Target, the dynein light chain from Linum (possibly one domain of it): MDGAQLELERRSNFLNSLIQRKKATDQQDQFDVRVRASDMPIPLQTRAFACARQQLDSMPGNKVDSKRLALALKKEFDAAHGPAWHCIVGTSFGSYVTHAIGGFLYFSIDKIYILLFKTAVEPFDRSE
Starting nanobody, numbered sequentially from its first residue: QVQLVEYGGGSVQAGGYLRLSCVASGSISSILLLGWYRQAPGKERELVASILGRDNETYADSVKGRFTISRDNAKNTVYLQMNSLKPEDTAVYYCAAITWTSPGKRYWGQGTQVTVSS

Predicted structure:
Amino acid sequence: MDGAQLELERRSNFLNSLIQRKKATDQQDQFDVRVRASDMPIPLQTRAFACARQQLDSMPGNKVDSKRLALALKKEFDAAHGPAWHCIVGTSFGSYVTHAIGGFLYFSIDKIYILLFKTAVEPFDRSE
Amino acid sequence: QVQLVEYGGGSVQAGGYLRLSCVASGSISSILLLGWYRQAPGKERELVASILGRDNETYADSVKGRFTISRDNAKNTVYLQMNSLKPEDTAVYYCAAITWTSPGKRYWGQGTQVTVSS
Repeated sequence: MDGAQLELERRSNFLNSLIQRKKATDQQDQFDVRVRASDMPIPLQTRAFACARQQLDSMPGNKVDSKRLALALKKEFDAAHGPAWHCIVGTSFGSYVTHAIGGFLYFSIDKIYILLFKTAVEPFDRSE
Repeated sequence: QVQLVEYGGGSVQAGGYLRLSCVASGSISSILLLGWYRQAPGKERELVASILGRDNETYADSVKGRFTISRDNAKNTVYLQMNSLKPEDTAVYYCAAITWTSPGKRYWGQGTQVTVSS
């Protein structure tokens, strides 16, 4: 392979690399999620982000149904990770909770604040 | 890391049906969510239907009872069965995915056109 052929091959490889990087960038986005406090492993956090993203995207454009979002997150986590999960959604609130180890996530998505946490559950017992 | 390709778009008369498919490739073992969005001219992209994990399905109110999402993990494919189509369903339909390994990131297909004539 002579020097001219080698240089053309190098240029072609470089251009193809730039095209692939642009295609990858164009076919993904980063949605607005920020973790404020958590002891949850990343996979659980990502499940919460995905659940919240999809619920918000299913709502009419400029209206957020906080109760629907909180219920969806609670139900998903109860089903996937066992009860008892609790969820509070709002734009401004104070909170202080006791939670199971690894069962605490406080995050924001699209400037909506979400508190998701797990506690122990004991069944009601009508006998001793 | 994930690539998505949509198939099955086309033109149909109102009251008709179509089935869309989306084939995923790349880091597919890490996919947490697969779903369908749509965007009509001059409108924002909106969720149509999605599956989170194995069986948590979500539908937009406008398509409930008419559209059904399903997933074939052996083929790495998600489907959208679209029945009782209306002119208002005319849009470009996009496949989307969220992975366990890239929190806050969402992958898109190139889209497929669906046109419903009255």

Every structure here is a computed model, and every effect on binding comes from a computed judgement of the interface, not from an experiment.

## Step 1: positions 33, 50 and 99

The swaps are histidine in place of Leu33 (CDR1), threonine in place of Ser50 (CDR2) and arginine in place of Thr99 (CDR3). As a result of these three, predicted affinity decreases by a wide margin, and the starting design remains the baseline. There, Leu33 packs on the target's Ala50 and Gln54, while Ser50 and Thr99 touch the target only lightly, at Gln54 and Thr46. The model finds no reliable placement for the variant, so its new contacts cannot be read. Histidine is more polar than leucine, which may suit the spot beside Ala50 poorly, but the three swaps are not separated.

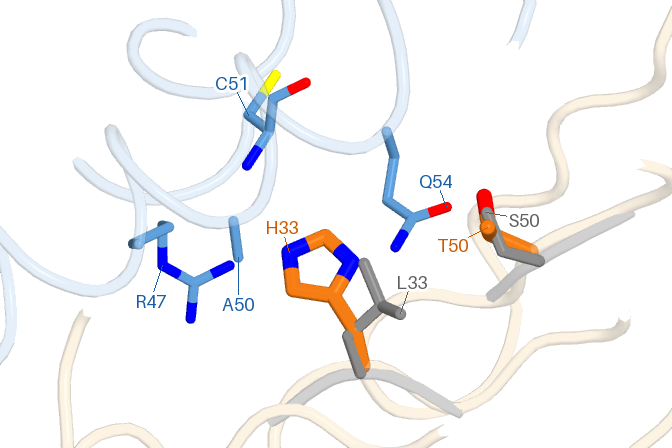
Histidine in place of Leu33 and threonine in place of Ser50, laid onto the earlier design's pose, with the target's Arg47, Ala50, Cys51 and Gln54; old side chains are gray, new ones orange and target residues blue. Only one of the repeated predictions is pictured each time, with dashes for its possible hydrogen bonds; the text counts only contacts that most of the models share.

## Step 2: positions 106 and 107

Two neighbors in CDR3 change: serine in place of Arg106 and tryptophan in place of Tyr107. Binding with this pair worsens greatly in the prediction, so the baseline is unchanged. Arg106 forms salt bridges with the target's Asp29 and Asp57, packs on Asp29, Phe31 and Arg53, and shares a backbone-to-backbone hydrogen bond with Asp29. Tyr107 packs on the target's Gln28. The variant's pose is too uncertain to show what replaces these contacts. Serine carries no charge, so losing the salt bridges is a likely part of the cost, though tryptophan's share is unknown.

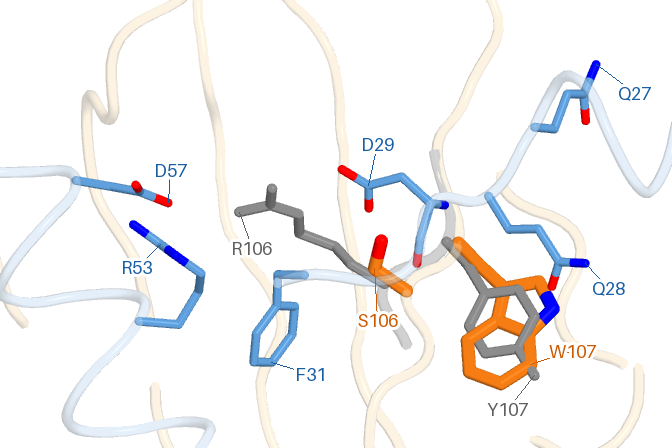
Serine in place of Arg106 and tryptophan in place of Tyr107, laid onto the earlier design's pose, with the target's Gln27, Gln28, Asp29, Phe31, Arg53 and Asp57.

## Step 3: positions 55, 56 and 105

This step puts asparagine in place of Asp55 and threonine in place of Asn56, both in CDR2, and asparagine in place of Lys105 in CDR3. The triple variant is predicted to show much weaker binding than the running best, which stays in place. In the baseline, Asp55 has no steady contact with the target, Asn56 hydrogen-bonds to the target's Glu76, and Lys105 packs on its Gln28. No trustworthy pose emerges for the variant. Asparagine is shorter than lysine and may reach Gln28 less well, but nothing here isolates that swap from the other two.

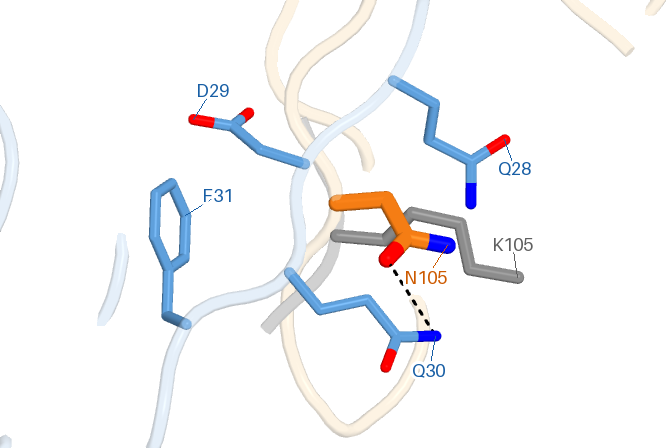
Asparagine in place of Lys105, with the target's Gln28, Asp29, Gln30 and Phe31.

## Step 4: positions 33 and 107

Here isoleucine stands in place of Leu33 in CDR1, and threonine in place of Tyr107 in CDR3. As a result of the two swaps, a large share of the predicted affinity toward the target is lost; neither is kept. Leu33 packs on the target's Ala50 and Gln54, and Tyr107 on its Gln28. The modelled complex is not settled enough to give new contacts. Isoleucine is as nonpolar as leucine and the same size, so neither property explains the result. Threonine gives up an aromatic ring near Gln28, but its separate effect stays open.

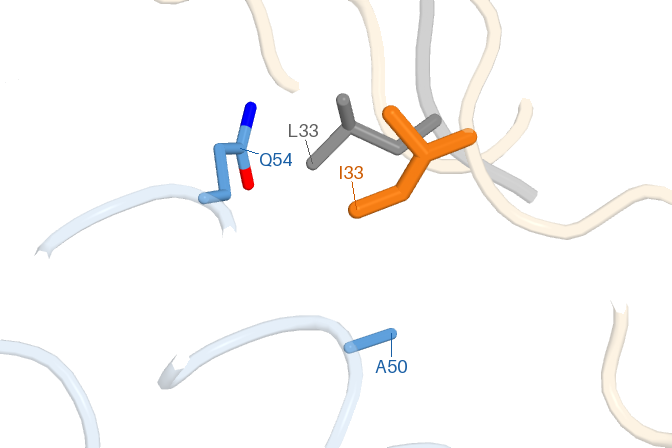
Isoleucine in place of Leu33, with the target's Ala50 and Gln54.

## Step 5: positions 32, 105 and 106

Phenylalanine goes in place of Leu32 (CDR1), tryptophan in place of Lys105 and lysine in place of Arg106 (both CDR3). With all three, the binder is predicted to bind the target far less tightly, and the baseline holds its place. Leu32 packs on the target's Thr46, Arg47 and Ala50; Lys105 packs on Gln28; Arg106 bridges to Asp29 and Asp57. The variant has no dependable pose. Two of the replacements are bulky aromatics, which may crowd a surface that the smaller or slimmer originals fit. Lysine keeps the positive charge, so loss of charge at 106 cannot be the explanation.

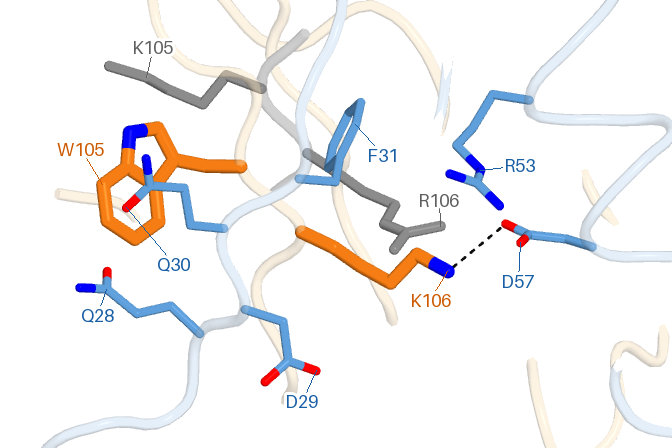
Lysine in place of Arg106 and tryptophan in place of Lys105, with the target's Gln28, Asp29, Gln30, Phe31, Arg53 and Asp57.

## Step 6: positions 58 and 106

Aspartate replaces Thr58 in CDR2, and lysine again stands in place of Arg106 in CDR3. As a result of this pairing, affinity is predicted to decrease sharply, and both swaps are dropped. Thr58 hydrogen-bonds to the target's Gln55, while Arg106 holds its salt bridges with Asp29 and Asp57. Once more the model cannot place the variant with confidence. Aspartate brings a negative charge to a position where the baseline has a neutral side chain beside a neutral glutamine, a plausible burden, but the lysine swap is present too.

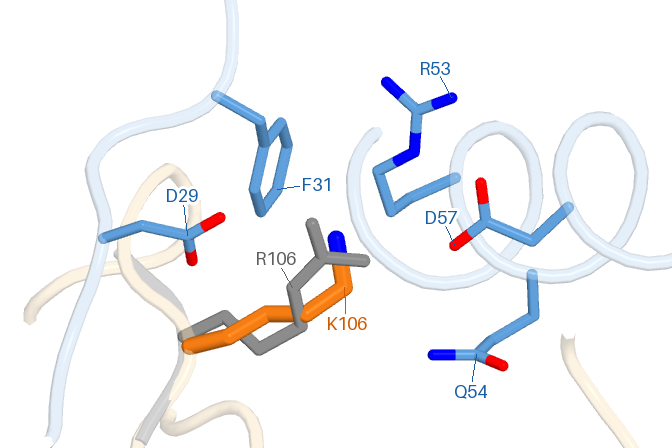
Lysine in place of Arg106, laid onto the earlier design's pose, with the target's Asp29, Phe31, Arg53, Gln54 and Asp57.

## Step 7: positions 33 and 106

Two earlier swaps now meet: isoleucine in place of Leu33 and lysine in place of Arg106. Binding with the pair worsens by a large predicted margin, leaving the baseline as it was. The contacts at stake are Leu33 against the target's Ala50 and Gln54, and Arg106 against Asp29, Phe31, Arg53 and Asp57. The variant's placement is unreliable. Both replacements are conservative, preserving nonpolar character at 33 and charge at 106, so those broad properties do not explain the drop.

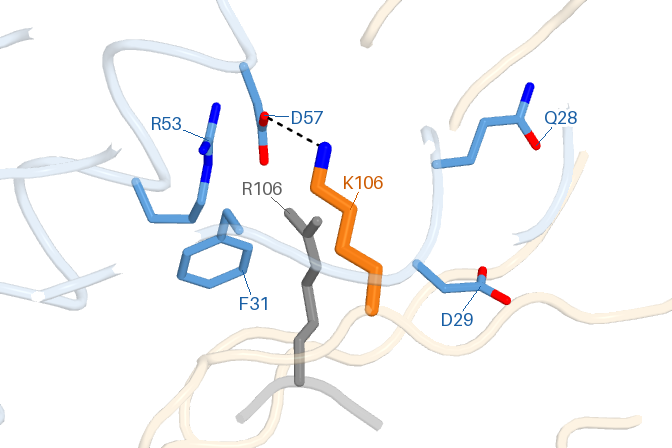
Lysine in place of Arg106, with the target's Gln28, Asp29, Phe31, Arg53 and Asp57.

## Step 8: positions 56, 98 and 99

The swaps are tyrosine in place of Asn56 (CDR2), leucine in place of Ile98 and glycine in place of Thr99 (both CDR3). The variant is predicted to show weaker binding than the running best, which is retained. This time the pose is readable. Tyr56 packs on the target's Gln54 and Glu76, hydrogen-bonds to Gln55, and makes a hydrogen bond to Gln54 through its own backbone; Asn56's hydrogen bond to Glu76 is gone. Leu98 keeps Phe31 and Ala50 but loses Arg53, and Gly99 loses a light touch on Thr46. Arg106, though unchanged, no longer packs on Arg53. Tyr56 gains contacts, so the decline may reflect the losses in CDR3.

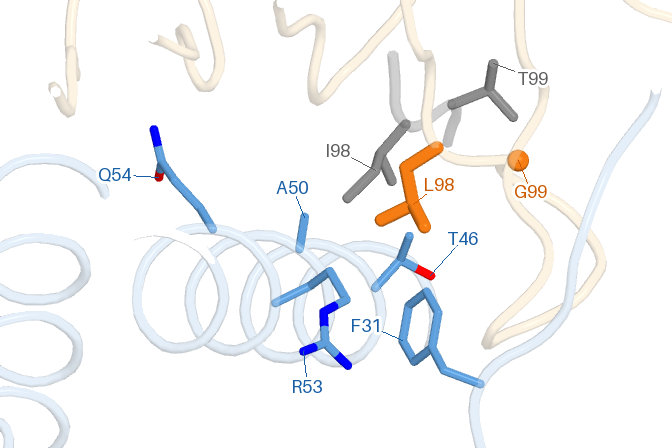
Leucine in place of Ile98 and glycine in place of Thr99, with the target's Phe31, Thr46, Ala50, Arg53 and Gln54.

## Step 9: positions 32 and 52

Methionine is tried in place of Leu32 in CDR1, with arginine in place of Leu52 in CDR2. As a result of these swaps, predicted affinity toward the target is lost on a large scale, and the baseline does not move. Leu32 packs on the target's Thr46, Arg47 and Ala50; Leu52 packs on Cys51 and Glu76. The variant yields no firm pose. Arginine could in principle attract Glu76, but it also puts a charge where a nonpolar side chain rests against Cys51. That may be costly, although methionine's effect cannot be subtracted.

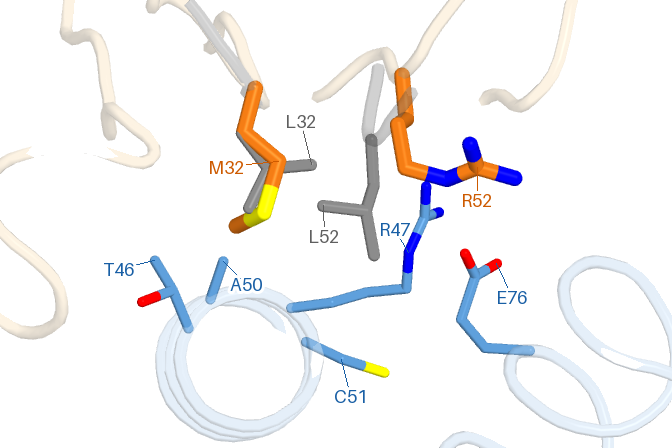
Arginine in place of Leu52 and methionine in place of Leu32, laid onto the earlier design's pose, with the target's Thr46, Arg47, Ala50, Cys51 and Glu76.

## Step 10: positions 56, 104 and 106

Tyrosine again replaces Asn56 in CDR2, now with aspartate in place of Gly104 and phenylalanine in place of Arg106 in CDR3. With this trio, the binder is predicted to bind the target less tightly, and the baseline is kept. The nanobody also settles in a different pose. Tyr56 packs on the target's Val35, and Asp104 forms a salt bridge with Arg47, but Phe106 has no steady contact. Gone are Gly104's backbone hydrogen bonds to Gln30 and Phe31 and all of Arg106's contacts. Phenylalanine cannot replace arginine's charge, which probably contributes; the shifted pose blurs any finer reading.

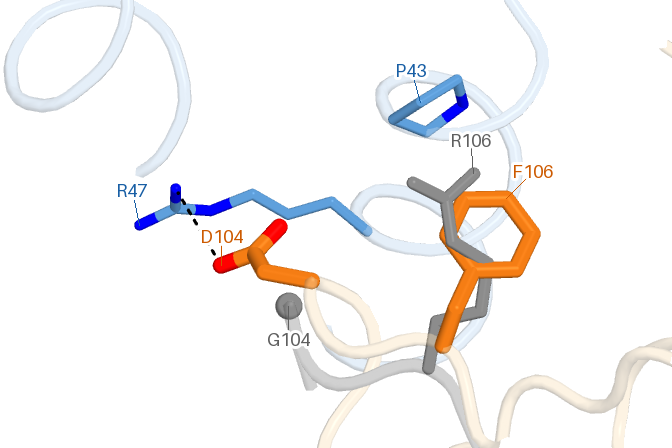
Phenylalanine in place of Arg106 and aspartate in place of Gly104, with the old binder laid onto the new pose and the target's Pro43 and Arg47.

## Step 11: positions 52, 59 and 107

Arginine returns in place of Leu52, joined by aspartate in place of Tyr59 (also CDR2) and serine in place of Tyr107 (CDR3). As a result of the three swaps, affinity is predicted to decrease heavily, and none is adopted. Leu52 packs on the target's Cys51 and Glu76, Tyr59 only grazes Arg68, and Tyr107 packs on Gln28. The new complex cannot be placed reliably. As before, a charged side chain in place of nonpolar Leu52 is a reasonable suspect, but no single swap can be blamed.

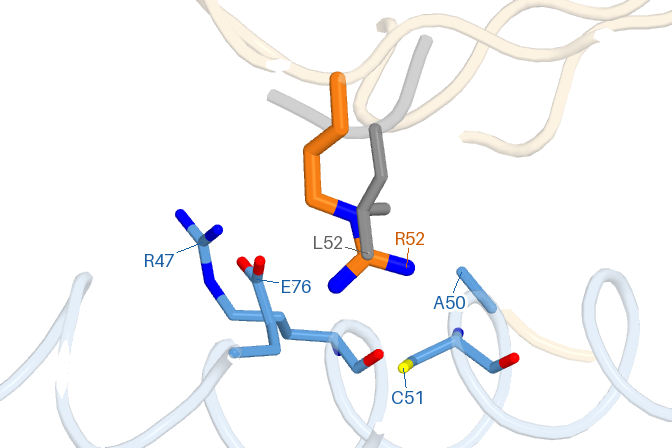
Arginine in place of Leu52, laid onto the earlier design's pose, with the target's Arg47, Ala50, Cys51 and Glu76.

## Step 12: positions 32, 52 and 59

This step combines tyrosine in place of Leu32 (CDR1) with isoleucine in place of Leu52 and arginine in place of Tyr59 (both CDR2). Predicted binding with the combination worsens greatly, so the baseline carries on. The residues replaced include two leucines that pack on the target, Leu32 on Thr46, Arg47 and Ala50, and Leu52 on Cys51 and Glu76. Tyr59 lies lightly against Arg68. The variant's pose is unresolved. Arg59 would bring a positive charge near the target's positive Arg68, a possible source of repulsion, but the contacts cannot confirm it.

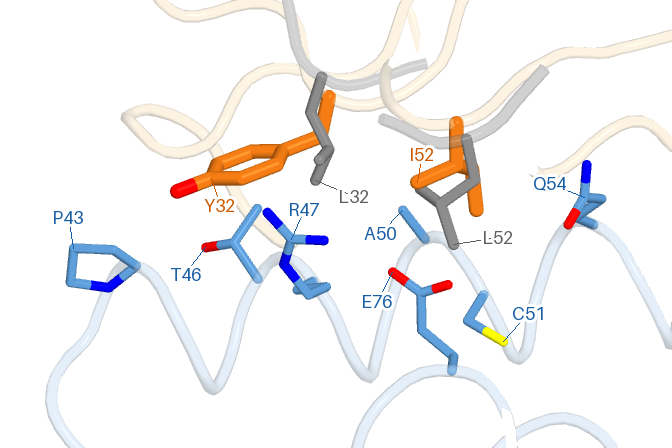
Isoleucine in place of Leu52 and tyrosine in place of Leu32, with the target's Pro43, Thr46, Arg47, Ala50, Cys51, Gln54 and Glu76.

## Step 13: positions 33 and 104

Isoleucine is placed once more in place of Leu33, this time with leucine in place of Gly104 in CDR3. The double variant is predicted to show far weaker binding than the running best, which is unchanged. The model does show contacts here. Leu104 packs on the target's Phe31 and Phe49 and keeps the backbone pairing with Phe31, though the backbone hydrogen bond to Gln30 disappears. Ile33 keeps Ala50 but loses Gln54. Elsewhere Pro103 gains Gln30, while Leu32 loses Arg47, Leu52 loses Glu76 and Ile98 loses Ala50. The scattered losses on the target's helices may outweigh Leu104's nonpolar gains, but the contacts do not account for so large a drop.

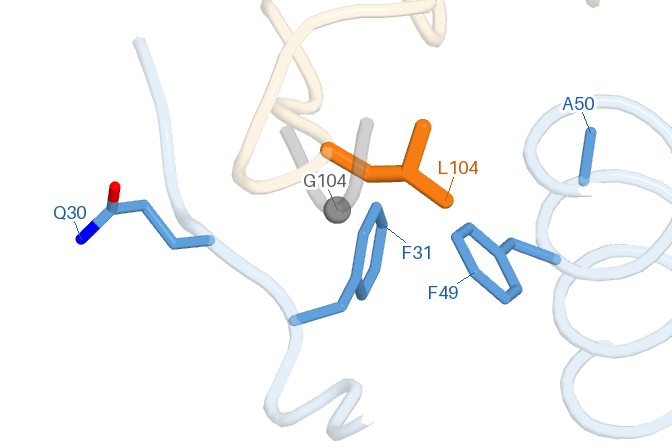
Leucine in place of Gly104, with the target's Gln30, Phe31, Phe49 and Ala50.

## Step 14: positions 103 and 105

Both swaps lie in CDR3: glutamine in place of Pro103 and tyrosine in place of Lys105. As a result, some predicted affinity toward the target is lost, and the baseline stands. Pro103 packs on the target's Thr46 and Phe49; Gln103 instead packs on and hydrogen-bonds to Gln30. Tyr105 moves from Lys105's partner, Gln28, to Gln30. Trp100 gains Val33 and Phe49, but Leu32 loses Arg47, and Leu33 and Ile98 both lose Ala50. With gains and losses so mixed, the contacts do not settle why this version falls behind.

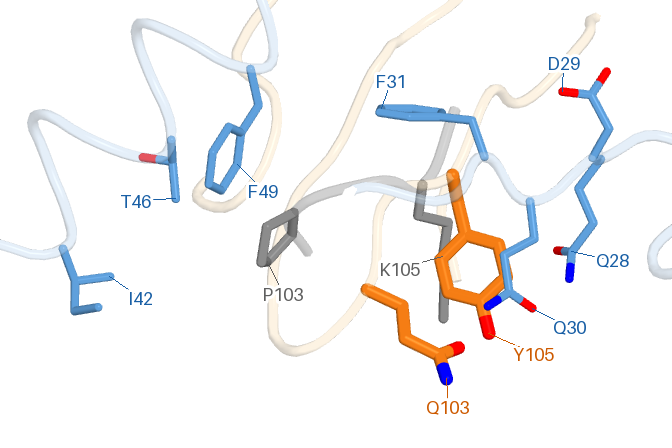
Tyrosine in place of Lys105 and glutamine in place of Pro103, with the target's Gln28, Asp29, Gln30, Phe31, Ile42, Thr46 and Phe49.

## Step 15: positions 103, 104 and 105

Three consecutive CDR3 residues change: serine in place of Pro103, leucine in place of Gly104 and tyrosine in place of Lys105. With these swaps, the binder is predicted to bind the target more tightly, and all three enter the baseline. Ser103 packs on and hydrogen-bonds to the target's Gln30, and Tyr105 packs on it too. Leu104 keeps the backbone pairing with Phe31 and packs on Phe31, Val33, Phe49 and Arg53. Trp100 gains Phe49. These contacts come despite losses: Leu32 from Arg47, Leu33 from Ala50, and Ile98 from Phe31. Leucine's nonpolar side chain among Phe31, Val33 and Phe49 plausibly helps, but the three swaps arrive together.

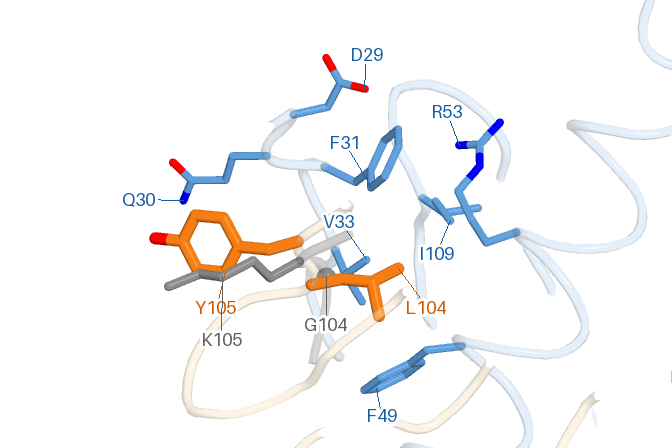
Leucine in place of Gly104 and tyrosine in place of Lys105, with the target's Asp29, Gln30, Phe31, Val33, Phe49, Arg53 and Ile109.

## Step 16: positions 58 and 107

On the updated baseline, leucine goes in place of Thr58 in CDR2, and threonine in place of Tyr107 in CDR3. As a result of the pair, predicted affinity increases, and both swaps are carried forward. Thr58 had been packing on and hydrogen-bonding to the target's Gln54; Leu58 gives up the hydrogen bond but packs on Gln54, Gln55 and Ser58. Thr107 exchanges Tyr107's packing on Gln28 for a hydrogen bond to it, and Tyr105 now packs on Gln28 as well. Leucine's larger nonpolar surface may explain its broader contact, though the benefit cannot be divided between the two positions.

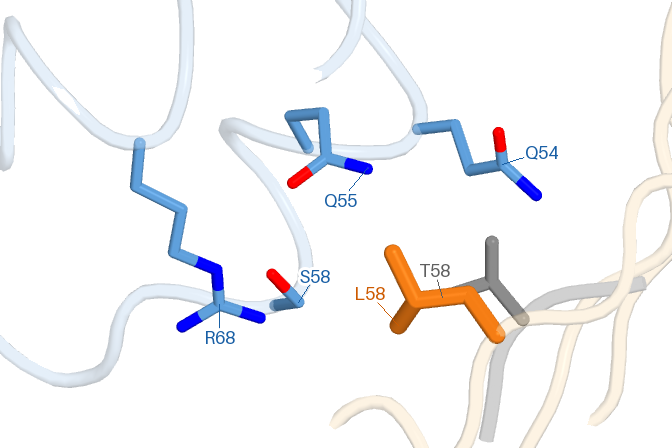
Leucine in place of Thr58, with the target's Gln54, Gln55, Ser58 and Arg68.

## Step 17: positions 104 and 106

The swaps are isoleucine in place of Leu104 and alanine in place of Arg106, both in CDR3. Binding with the two worsens by a large predicted margin, and the baseline is left intact. Ile104 still packs on the target's Phe31 and Phe49 but loses Val33, Arg53 and the backbone pairing with Phe31. Ala106 keeps its backbone hydrogen bond with Asp29, yet the salt bridges with Asp29 and Asp57 and the packing on Phe31 vanish. Trp100 gains Ile42. Alanine's lack of charge is a likely contributor, alongside the contacts lost at 104.

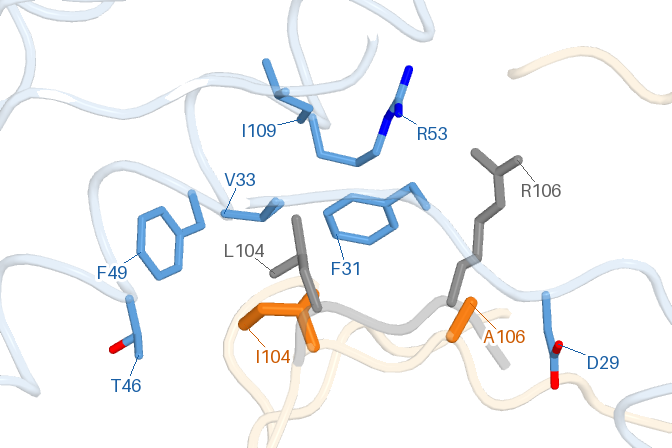
Isoleucine in place of Leu104 and alanine in place of Arg106, with the target's Asp29, Phe31, Val33, Thr46, Phe49, Arg53 and Ile109.

## What this target wants from a binder

The overall best is the design from step 16, predicted to bind better than the starting nanobody: QVQLVEYGGGSVQAGGYLRLSCVASGSISSILLLGWYRQAPGKERELVASILGRDNELYADSVKGRFTISRDNAKNTVYLQMNSLKPEDTAVYYCAAITWTSSLYRTWGQGTQVTVSS

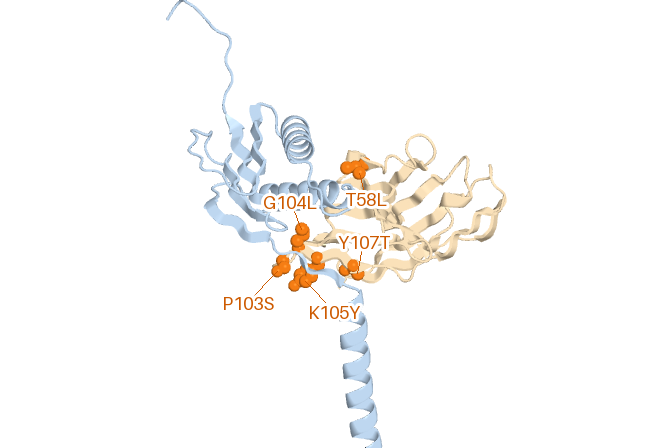
The whole final complex, with the target pale blue, the binder pale orange, and the side chains that differ from the start shown as orange spheres.

The predictions favor a CDR3 that runs along the target's strand, with the backbones of binder residues 104, 106 and 108 pairing with the target's Phe31, Asp29 and Gln27. Position 106 favors arginine, which reaches both Asp29 and Asp57. Serine, lysine, phenylalanine and alanine all appear in variants that are predicted to be weaker, always with other swaps; lysine's presence there suggests that positive charge alone may not be enough.

Position 104 favors leucine against Phe31, Val33 and Phe49, provided its surroundings suit it: the same leucine sits in a variant predicted to be weaker alongside Ile33. Beside it, Ser103 and Tyr105 belong to a favorable predicted set with Leu104, while Tyr105 with Gln103 and no Leu104 does not.

On the target's helices, the safest modelled choice is to keep Leu32, Leu33 and Leu52. Every replacement tried there accompanies a large predicted loss, though never alone. Asn56, which contacts Glu76, is also best left in place on present evidence. At position 58, leucine belongs to a pair with a predicted gain and aspartate to one with a predicted loss. Threonine at 107 depends on its company, appearing once in each kind.

What to avoid, then, is removing Arg106's charge, placing a charge at 52, or treating similar nonpolar side chains as interchangeable at 33. Because the swaps were always combined, these remain predicted preferences, not isolated effects.